# Refining a minibinder against a DUF3299 domain-containing protein

The starting design was a helical, 79-residue minibinder that sat against a DUF3299 domain-containing protein from a Saprospiraceae bacterium.

Target sequence: MIFNLSVVIGINAQSKDMWTTLGLVTFRTSYNPEYMMETKIPKISGAVEKIDGTIIEVEGYIIPLTGQISQSHFMLSKFPQSTCFFCGKAGPETAMQVFMKNNQKVKITERKVKVKGTLLVNPKDASSLLYTLENAEIFEL

Starting design: MSLEELAEKYINLIYKSPSGLTSPEGERLFDALFEVVKPLVPNISEEELRRKLINLAFQMGPDQAVEFFLRLIEKEAKQ

Computed backbone of the complex, before any changes:
């Protein structure tokens, strides 16, 4: 079976678009007594559960956390910064925090990048993003 | 401006476009917000505060994010 026909059109060719797998999550609204308000509780799929703690590769767009030209901690988004994230209803499953290996600084770019790192899935902390990549490395596309 | 007003302005800027975070307006709003939050949560860093706000904006709509943030600060101020 040959898998290198990815990409061509549209967004990604293959079922190997990691955002497709990371998107296999549903949300229910439930009262959170710690914060005394309703919050969204994620229910992750078995597919997501299987990759928790594994090294994955994700392609996306850098969202910088500061105005500095290079950063070792940033967010990676399925969608470009120029897109109205919330007009299309972006949610927690479409973004992740990235912590670079050895705090390596990455020059901020608006181009799509590929990031490789260890996935951490955090479904139980309402104050944190659902997904984090740790010990990450970045590659040009 | 109050904590609530600053959080509302900053979070809505993120909601419109993440590129506004690093604009002069975004940086001024963040600096003002940090000045109000720091006395309440003395151990918080600028990076941590910025990260918390951005994470909330991606997790919920702007009104809920402001409400969650205010309760988060209230909870952390009590230590």
């Amino acid at each position: 079976m040959i898998f290198n026909l990815s990409v061509v059109i549209g967004i990604n060719a293959q079922s190997k678009d990691m955002w497709t797998t990371l998107g296999l999550v549903t949300f229910r609204t439930s009262y959170n007594p710690e914060y005394m308000m309703e919050t969204k509780i994620p229910k992750i799929s078995g597919a997501v559960e299987k990759i928790d703690g594994t090294i994955i590769e994700v392609e996306g767009y850098i969202i910088p956390l500061t105005g500095q030209i290079s950063q070792s901690h940033f967010m990676l988004s399925k969608f470009p910064q120029s897109t109205c994230f919330f007009c299309g209803k972006a949610g927690p499953e479409t973004a992740m925090q990235v912590f670079m290996k050895n705090n390596q600084k990455v020059k901020i770019t608006e181009r799509k990048v590929k990031v490789k790192g260890t996935l951490l899935v955090n479904p139980k902390d309402a104050s944190s993003l659902l997904y984090t990549l740790e010990n990450a490395e970045i590659f040009e596309l | 401006m109050s904590l609530e007003e600053l959080a509302e302005k900053y979070i809505n800027l993120i909601y419109k476009s993440p590129s506004g975070l690093t604009s002069p307006e975004g940086e001024r709003l963040f600096d003002a917000l940090f000045e109000v939050v720091k006395p309440l949560v003395p151990n918080i860093s600028e990076e941590e505060l910025r990260r918390k706000l951005i994470n909330l904006a991606f997790q919920m709509g702007p009104d809920q994010a402001v409400e969650f943030f205010l309760r988060l600060i209230e909870k952390e101020a009590k230590q």

Binder helix 4 lay across the middle of the site, setting Phe58 among the target's Ile63, Met75, Phe85 and Ala95. Helix 5 covered the target's Glu34 to Thr39 stretch, while helices 1 and 2 met its loops around Phe86 and Thr66. All structures and binding outcomes here came from computation, not measurement.

## Helix 5, helix 2 and the central pocket

The first mutant was F68Q/K75R. Binder Phe68 had rested on target Tyr35, Met37, Thr39, Ala126 and Ser127, and Lys75 had formed a salt bridge with target Glu34. With this pair, predicted binding got far worse. No reliable pose emerged, so lost aromatic packing was only a plausible cause.

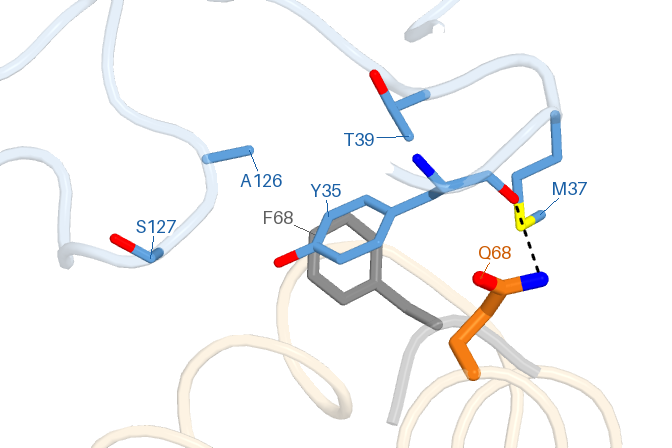
F68Q is shown with the old side chain in gray, the new one in orange, and target Tyr35, Met37, Thr39, Ala126 and Ser127 in blue. Only one of the repeated predictions is pictured each time, with dashes for its possible hydrogen bonds; the text counts only contacts that most of the models share.

S19G removed a helix 2 side chain that grazed target Gln81. Predicted affinity stayed about level with the current lead, still the starting design. Glycine grazed the same residue, suggesting that the hydroxyl had added little.

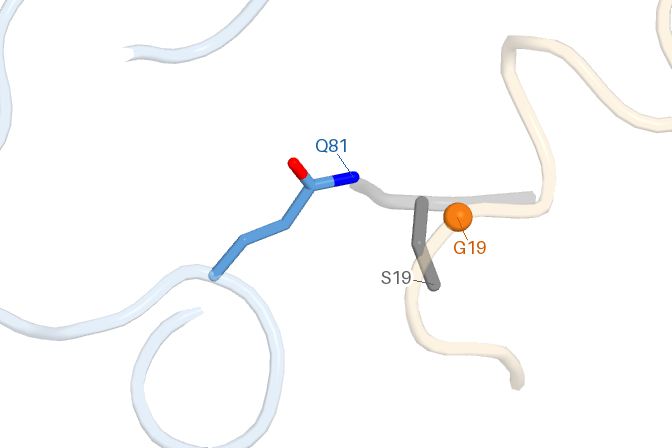
S19G is shown beside target Gln81.

S17Q/R51N changed a loop serine with no lasting contact and an arginine that hydrogen-bonded to target Gln97 and lay against Phe99. The modelled interface became neither clearly stronger nor weaker, and the pair was not kept. Asn51 only brushed the target, but binder Glu27 gained a possibly compensating hydrogen bond to the backbone of target Gly67.

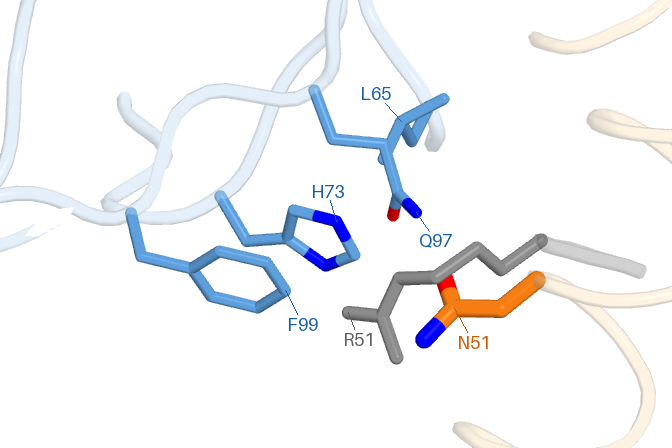
R51N is shown with target Leu65, His73, Gln97 and Phe99.

P18I/F58N replaced a proline touching target Phe85 and the central phenylalanine. Set against the current lead, this mutant was predicted to be a far weaker binder. It could not be placed with confidence. A small polar amide probably suited the hydrophobic pocket poorly, although losing the proline may also have mattered.

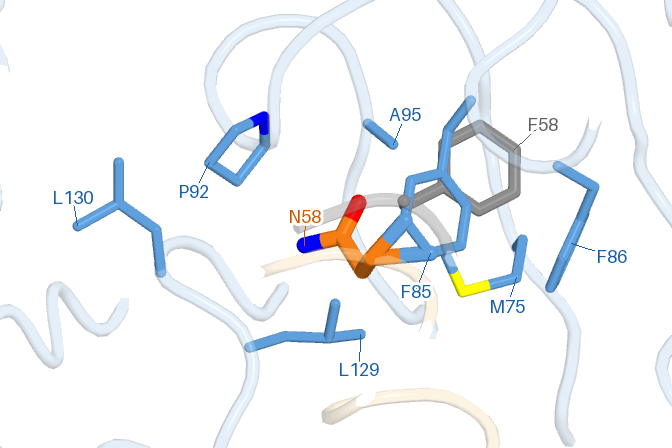
F58N is shown among target Met75, Phe85, Phe86, Ala95 and Leu129.

F68I/K75Q altered the ring on target Tyr35 and Met37 and the lysine paired with target Glu34. The prediction was for less potent binding. Ile68 retained those hydrophobic neighbors but no longer reached target Thr39, Ala126 or Ser127, and Gln75 lost the salt bridge. Either loss could have contributed.

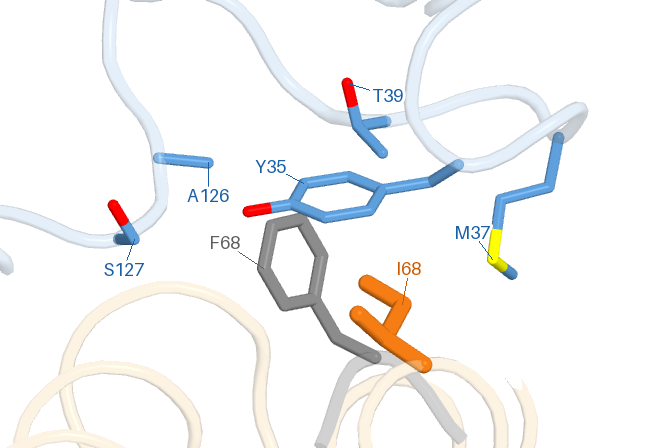
F68I is shown with target Tyr35, Met37, Thr39, Ala126 and Ser127.

R50M/F58V changed the central phenylalanine and an arginine that touched target Thr66 and hydrogen-bonded to the backbone of Leu65. Here, predicted binding got worse. Met50 kept only its packing against target Leu65, while Val58 met target Met75, Phe85, Phe86 and Leu129. The missing hydrogen bond or a less completely filled pocket may have been responsible.

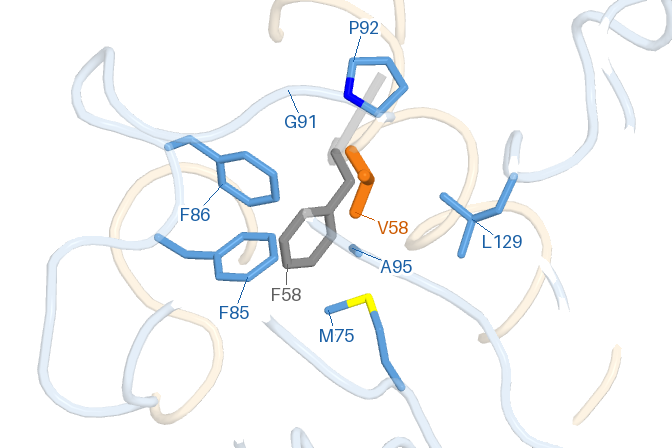
F58V is shown among target Met75, Phe85, Phe86 and Leu129.

## Around the target's Phe86 loop and Gln97 strand

Y15A shortened a helix 1 tyrosine that leaned on target Phe86. Predicted affinity improved greatly, and this mutant became the current lead. Ala15 touched target Cys87, and binder Pro18 moved from target Phe85 to Gln81, Ser82 and Thr83. Removing the bulky ring probably let this side of the binder settle against the loop.

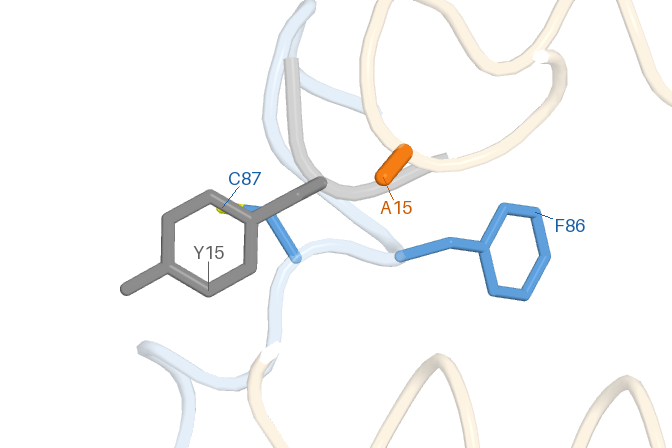
Y15A is shown beside target Phe86 and Cys87.

R51Q replaced an arginine that now rested on target Phe99. The modelled interface became weaker. Gln51 hydrogen-bonded to target Gln97, while the recent contacts with target Cys87, Ser82 and Thr83 disappeared. Because asparagine had been tolerated here alongside S17Q in the starting design, a simple need for arginine did not explain the result.

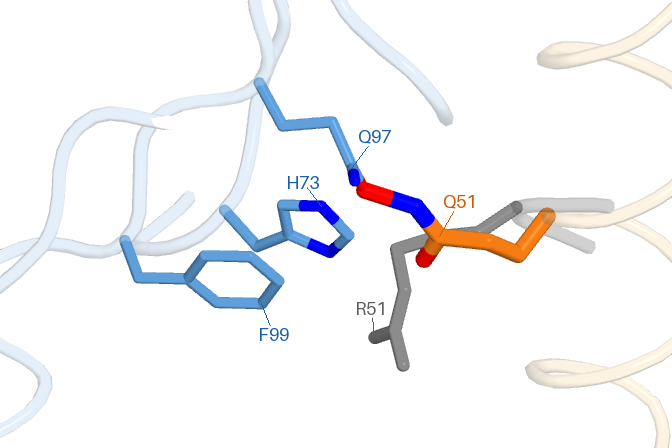
R51Q is shown with target His73, Gln97 and Phe99.

## Between the target's Ala126 loop and Met37

In Q59D/E67M, the original glutamine had hydrogen-bonded to the backbone of target Ala126 and touched Leu129, and the glutamate had lain against target Met37. This mutant was predicted to bind far more weakly than the current lead. Met67 preserved its position's contact, but Asp59 only skimmed target Pro92 and Ala126. A likely factor was that charged aspartate cannot donate a hydrogen bond to a backbone carbonyl.

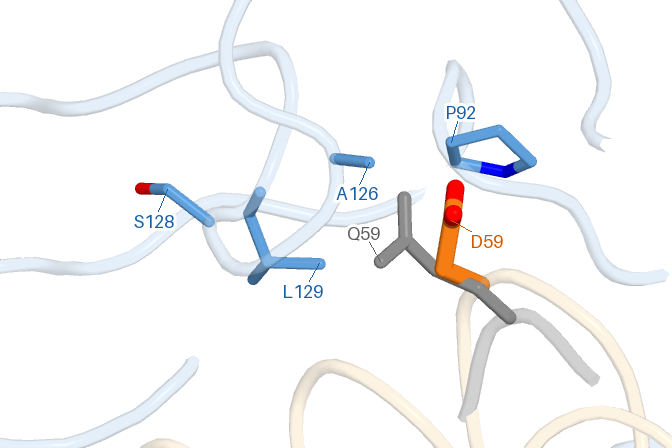
Q59D is shown with target Pro92, Ala126, Ser128 and Leu129.

Q64D put an acid at a helix 5 position in light contact with target Met37. It was predicted to render the binder less potent. That contact persisted, but a backbone hydrogen bond between binder Met60 and target Gly88 was lost, suggesting an indirect effect.

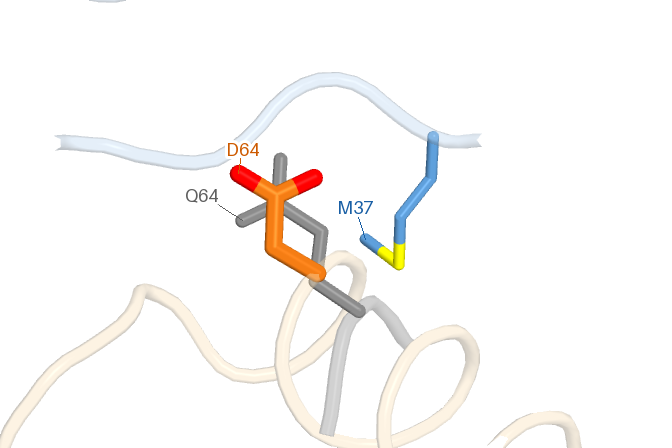
Q64D is shown beside target Met37.

S17N/Q59N changed a serine that brushed target Thr83 and the glutamine bonded to target Ala126. Predicted binding got better, and both replacements joined the current lead. Asn17 remained peripheral, whereas Asn59 hydrogen-bonded to the backbones of target Ala126 and Ser128. The shorter amide may have fitted this loop better, though neither replacement was tested alone.

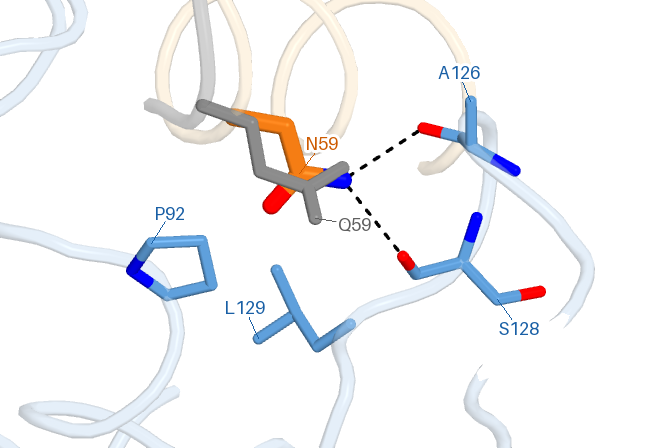
Q59N is shown with target Pro92, Ala126, Ser128 and Leu129.

I54V/L56A trimmed an isoleucine touching target Leu65 and Phe86 and a leucine touching target Ser127. Computed affinity improved over the current lead, and both were carried forward. Val54 kept target Phe86, and Ala56 made no stable contact. Binder Phe68 regained target Ser127, and Arg71 regained target Met37, so a slimmer helix 4 may have helped helix 5 seat itself.

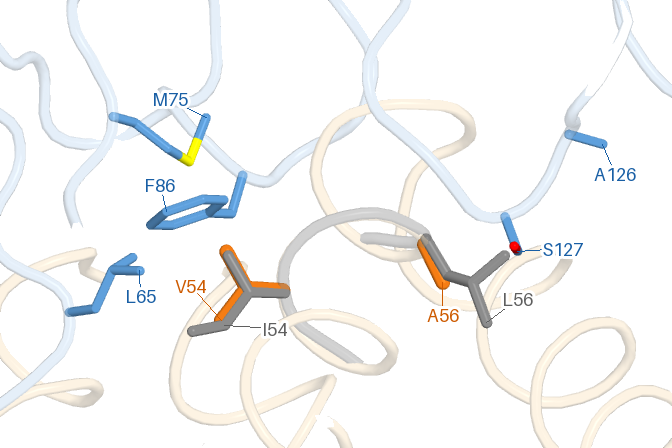
I54V/L56A is shown with target Leu65, Met75, Phe86, Ala126 and Ser127.

N55K/N59I replaced asparagines that hydrogen-bonded to the backbones of target Ser127 and Ser128, respectively. The modelled interface became far weaker. Lys55 lay against target Leu129 and Ile59 against target Ser127 and Ser128, but neither made a hydrogen bond. Packing alone apparently did not satisfy this exposed backbone.

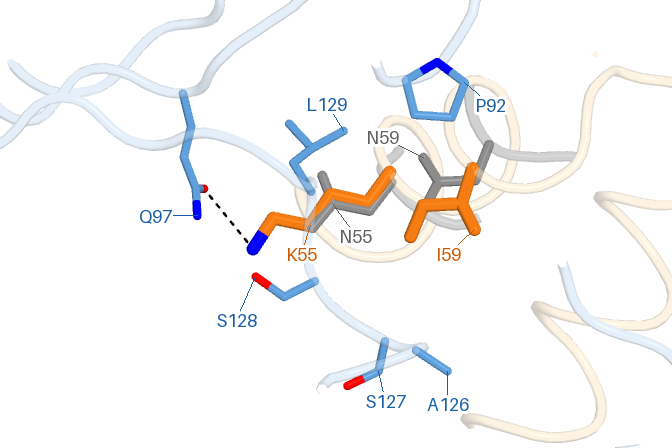
N55K/N59I is shown beside the target loop from Ala126 to Leu129.

## Across the helical face

F68Q, now alone, removed the ring spanning target Tyr35, Met37, Thr39, Ala126 and Ser127. Against the current lead, it was predicted to be a far weaker binder. Gln68 still touched target Tyr35 and Met37 and hydrogen-bonded to the backbone of Ala126. That bond seemed a poor substitute for broad aromatic coverage, in keeping with the earlier isoleucine mutant.

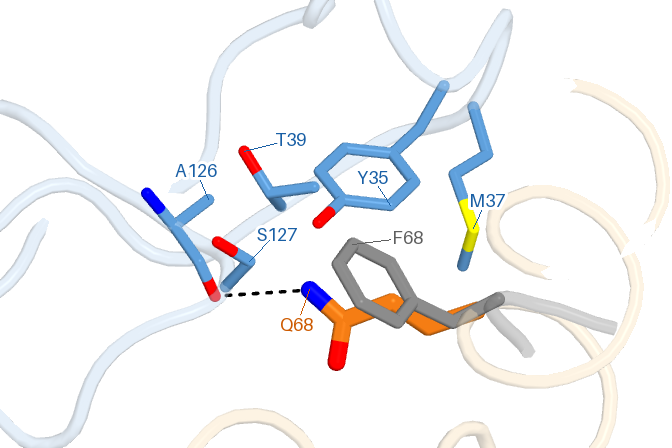
F68Q is shown with target Tyr35, Met37, Thr39, Ala126 and Ser127.

K52E reversed the charge of a lysine that only grazed target Ser127. It was predicted to make the binder far less potent. Glu52 had no persistent partner, and binder Pro18 and Leu21 lost contact with target Phe86. The local contacts did not explain so large an effect, though longer-range electrostatics might have contributed.

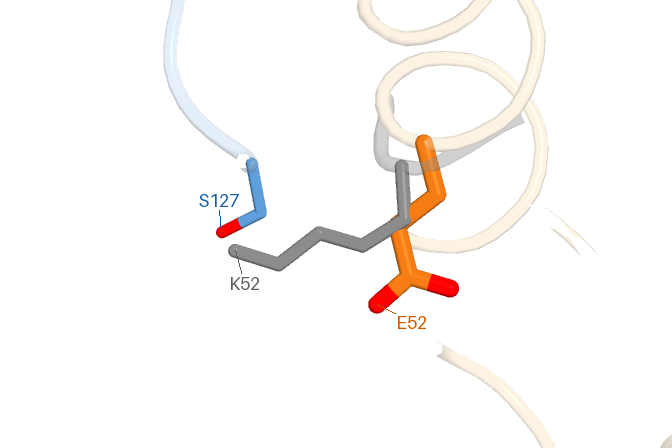
K52E is shown beside target Ser127.

N55H/R71K changed the asparagine that bonded to target Ser127 and touched Ser128 and Leu129, plus an arginine lying on target Met36 and Met37. Predicted binding got much worse. His55 kept the hydrogen bond but lost target Ser128, while Lys71 touched target Tyr35 and bonded to the backbone of Met36. Binder Pro18 lost target Ser82, Thr83 and Phe86, hinting at a wider shift in seating.

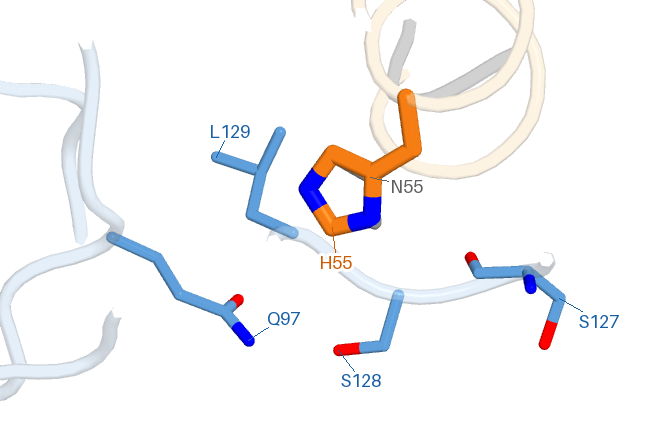
N55H is shown with target Gln97, Ser127, Ser128 and Leu129.

L21M/T22A altered helix 2, where leucine touched target Leu65 and Phe86 and threonine touched target Thr66 and Gly67. Predicted affinity fell below that of the current lead. Met21 kept only target Leu65, and Ala22 met target Pro64 and Thr66. Binder Pro18 left target Gln81, Ser82 and Thr83, so a looser fit on that loop was a plausible cause.

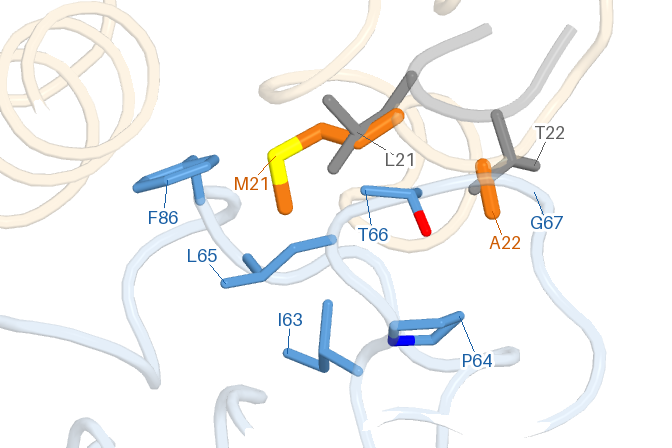
L21M/T22A is shown with target Ile63 through Gly67 and Phe86.

F58R/F68M replaced the helix 5 ring over target Tyr35 and Met37 and the central ring, now surrounded by target Met75, Phe85, Phe86, Ala90, Pro92, Ala95 and Leu129. The predicted interface became far weaker, with no dependable pose. Placing a charge in that nonpolar pocket was probably costly, although the two replacements could not be separated.

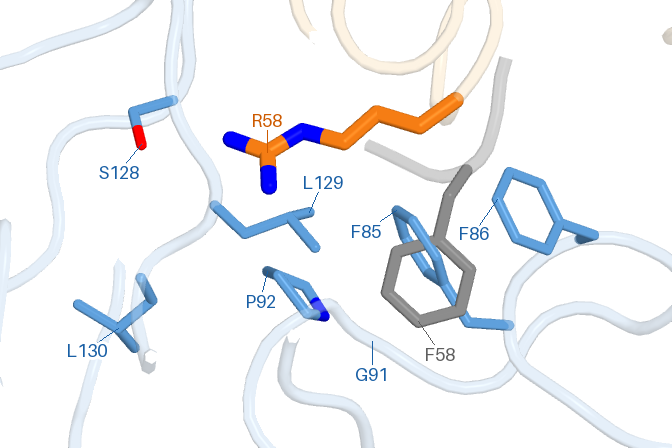
F58R is shown among target Phe85, Phe86, Pro92 and Leu129.

## What the target wants from a binder

The best design was Y15A/S17N/I54V/L56A/Q59N, which had a confidently modelled interface and far better predicted binding than the start.

Final design: MSLEELAEKYINLIAKNPSGLTSPEGERLFDALFEVVKPLVPNISEEELRRKLVNAAFNMGPDQAVEFFLRLIEKEAKQ

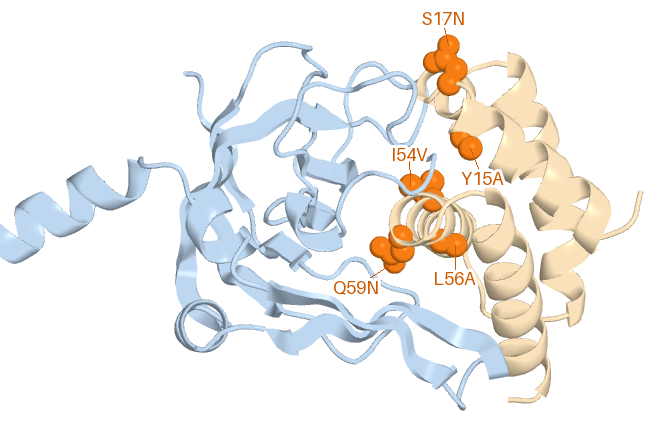
The final complex is shown with the target in pale blue, the binder in pale orange and the replaced side chains as orange spheres.

The predictions favored aromatic anchors on the binder: Phe58 in the central hydrophobic pocket and Phe68 across target Tyr35, Met37 and Thr39. They also favored short, neutral amides at binder positions 55 and 59, hydrogen-bonded to the backbone of target Ser127 and Ser128. Among these positions, only 68 was tested alone.

Around the anchors, the predictions preferred less bulk, most clearly alanine at binder position 15, and also Val54 paired with Ala56. In that arrangement, binder Pro18 lay along target Gln81 to Thr83 and joined Leu21 against target Phe86.

The predictions argued against replacing either anchor with a smaller, polar or charged side chain, and against giving up the amide hydrogen bonds. They also disfavored acids at binder positions 52, 64 and probably 59, even where the original side chain hardly met the target.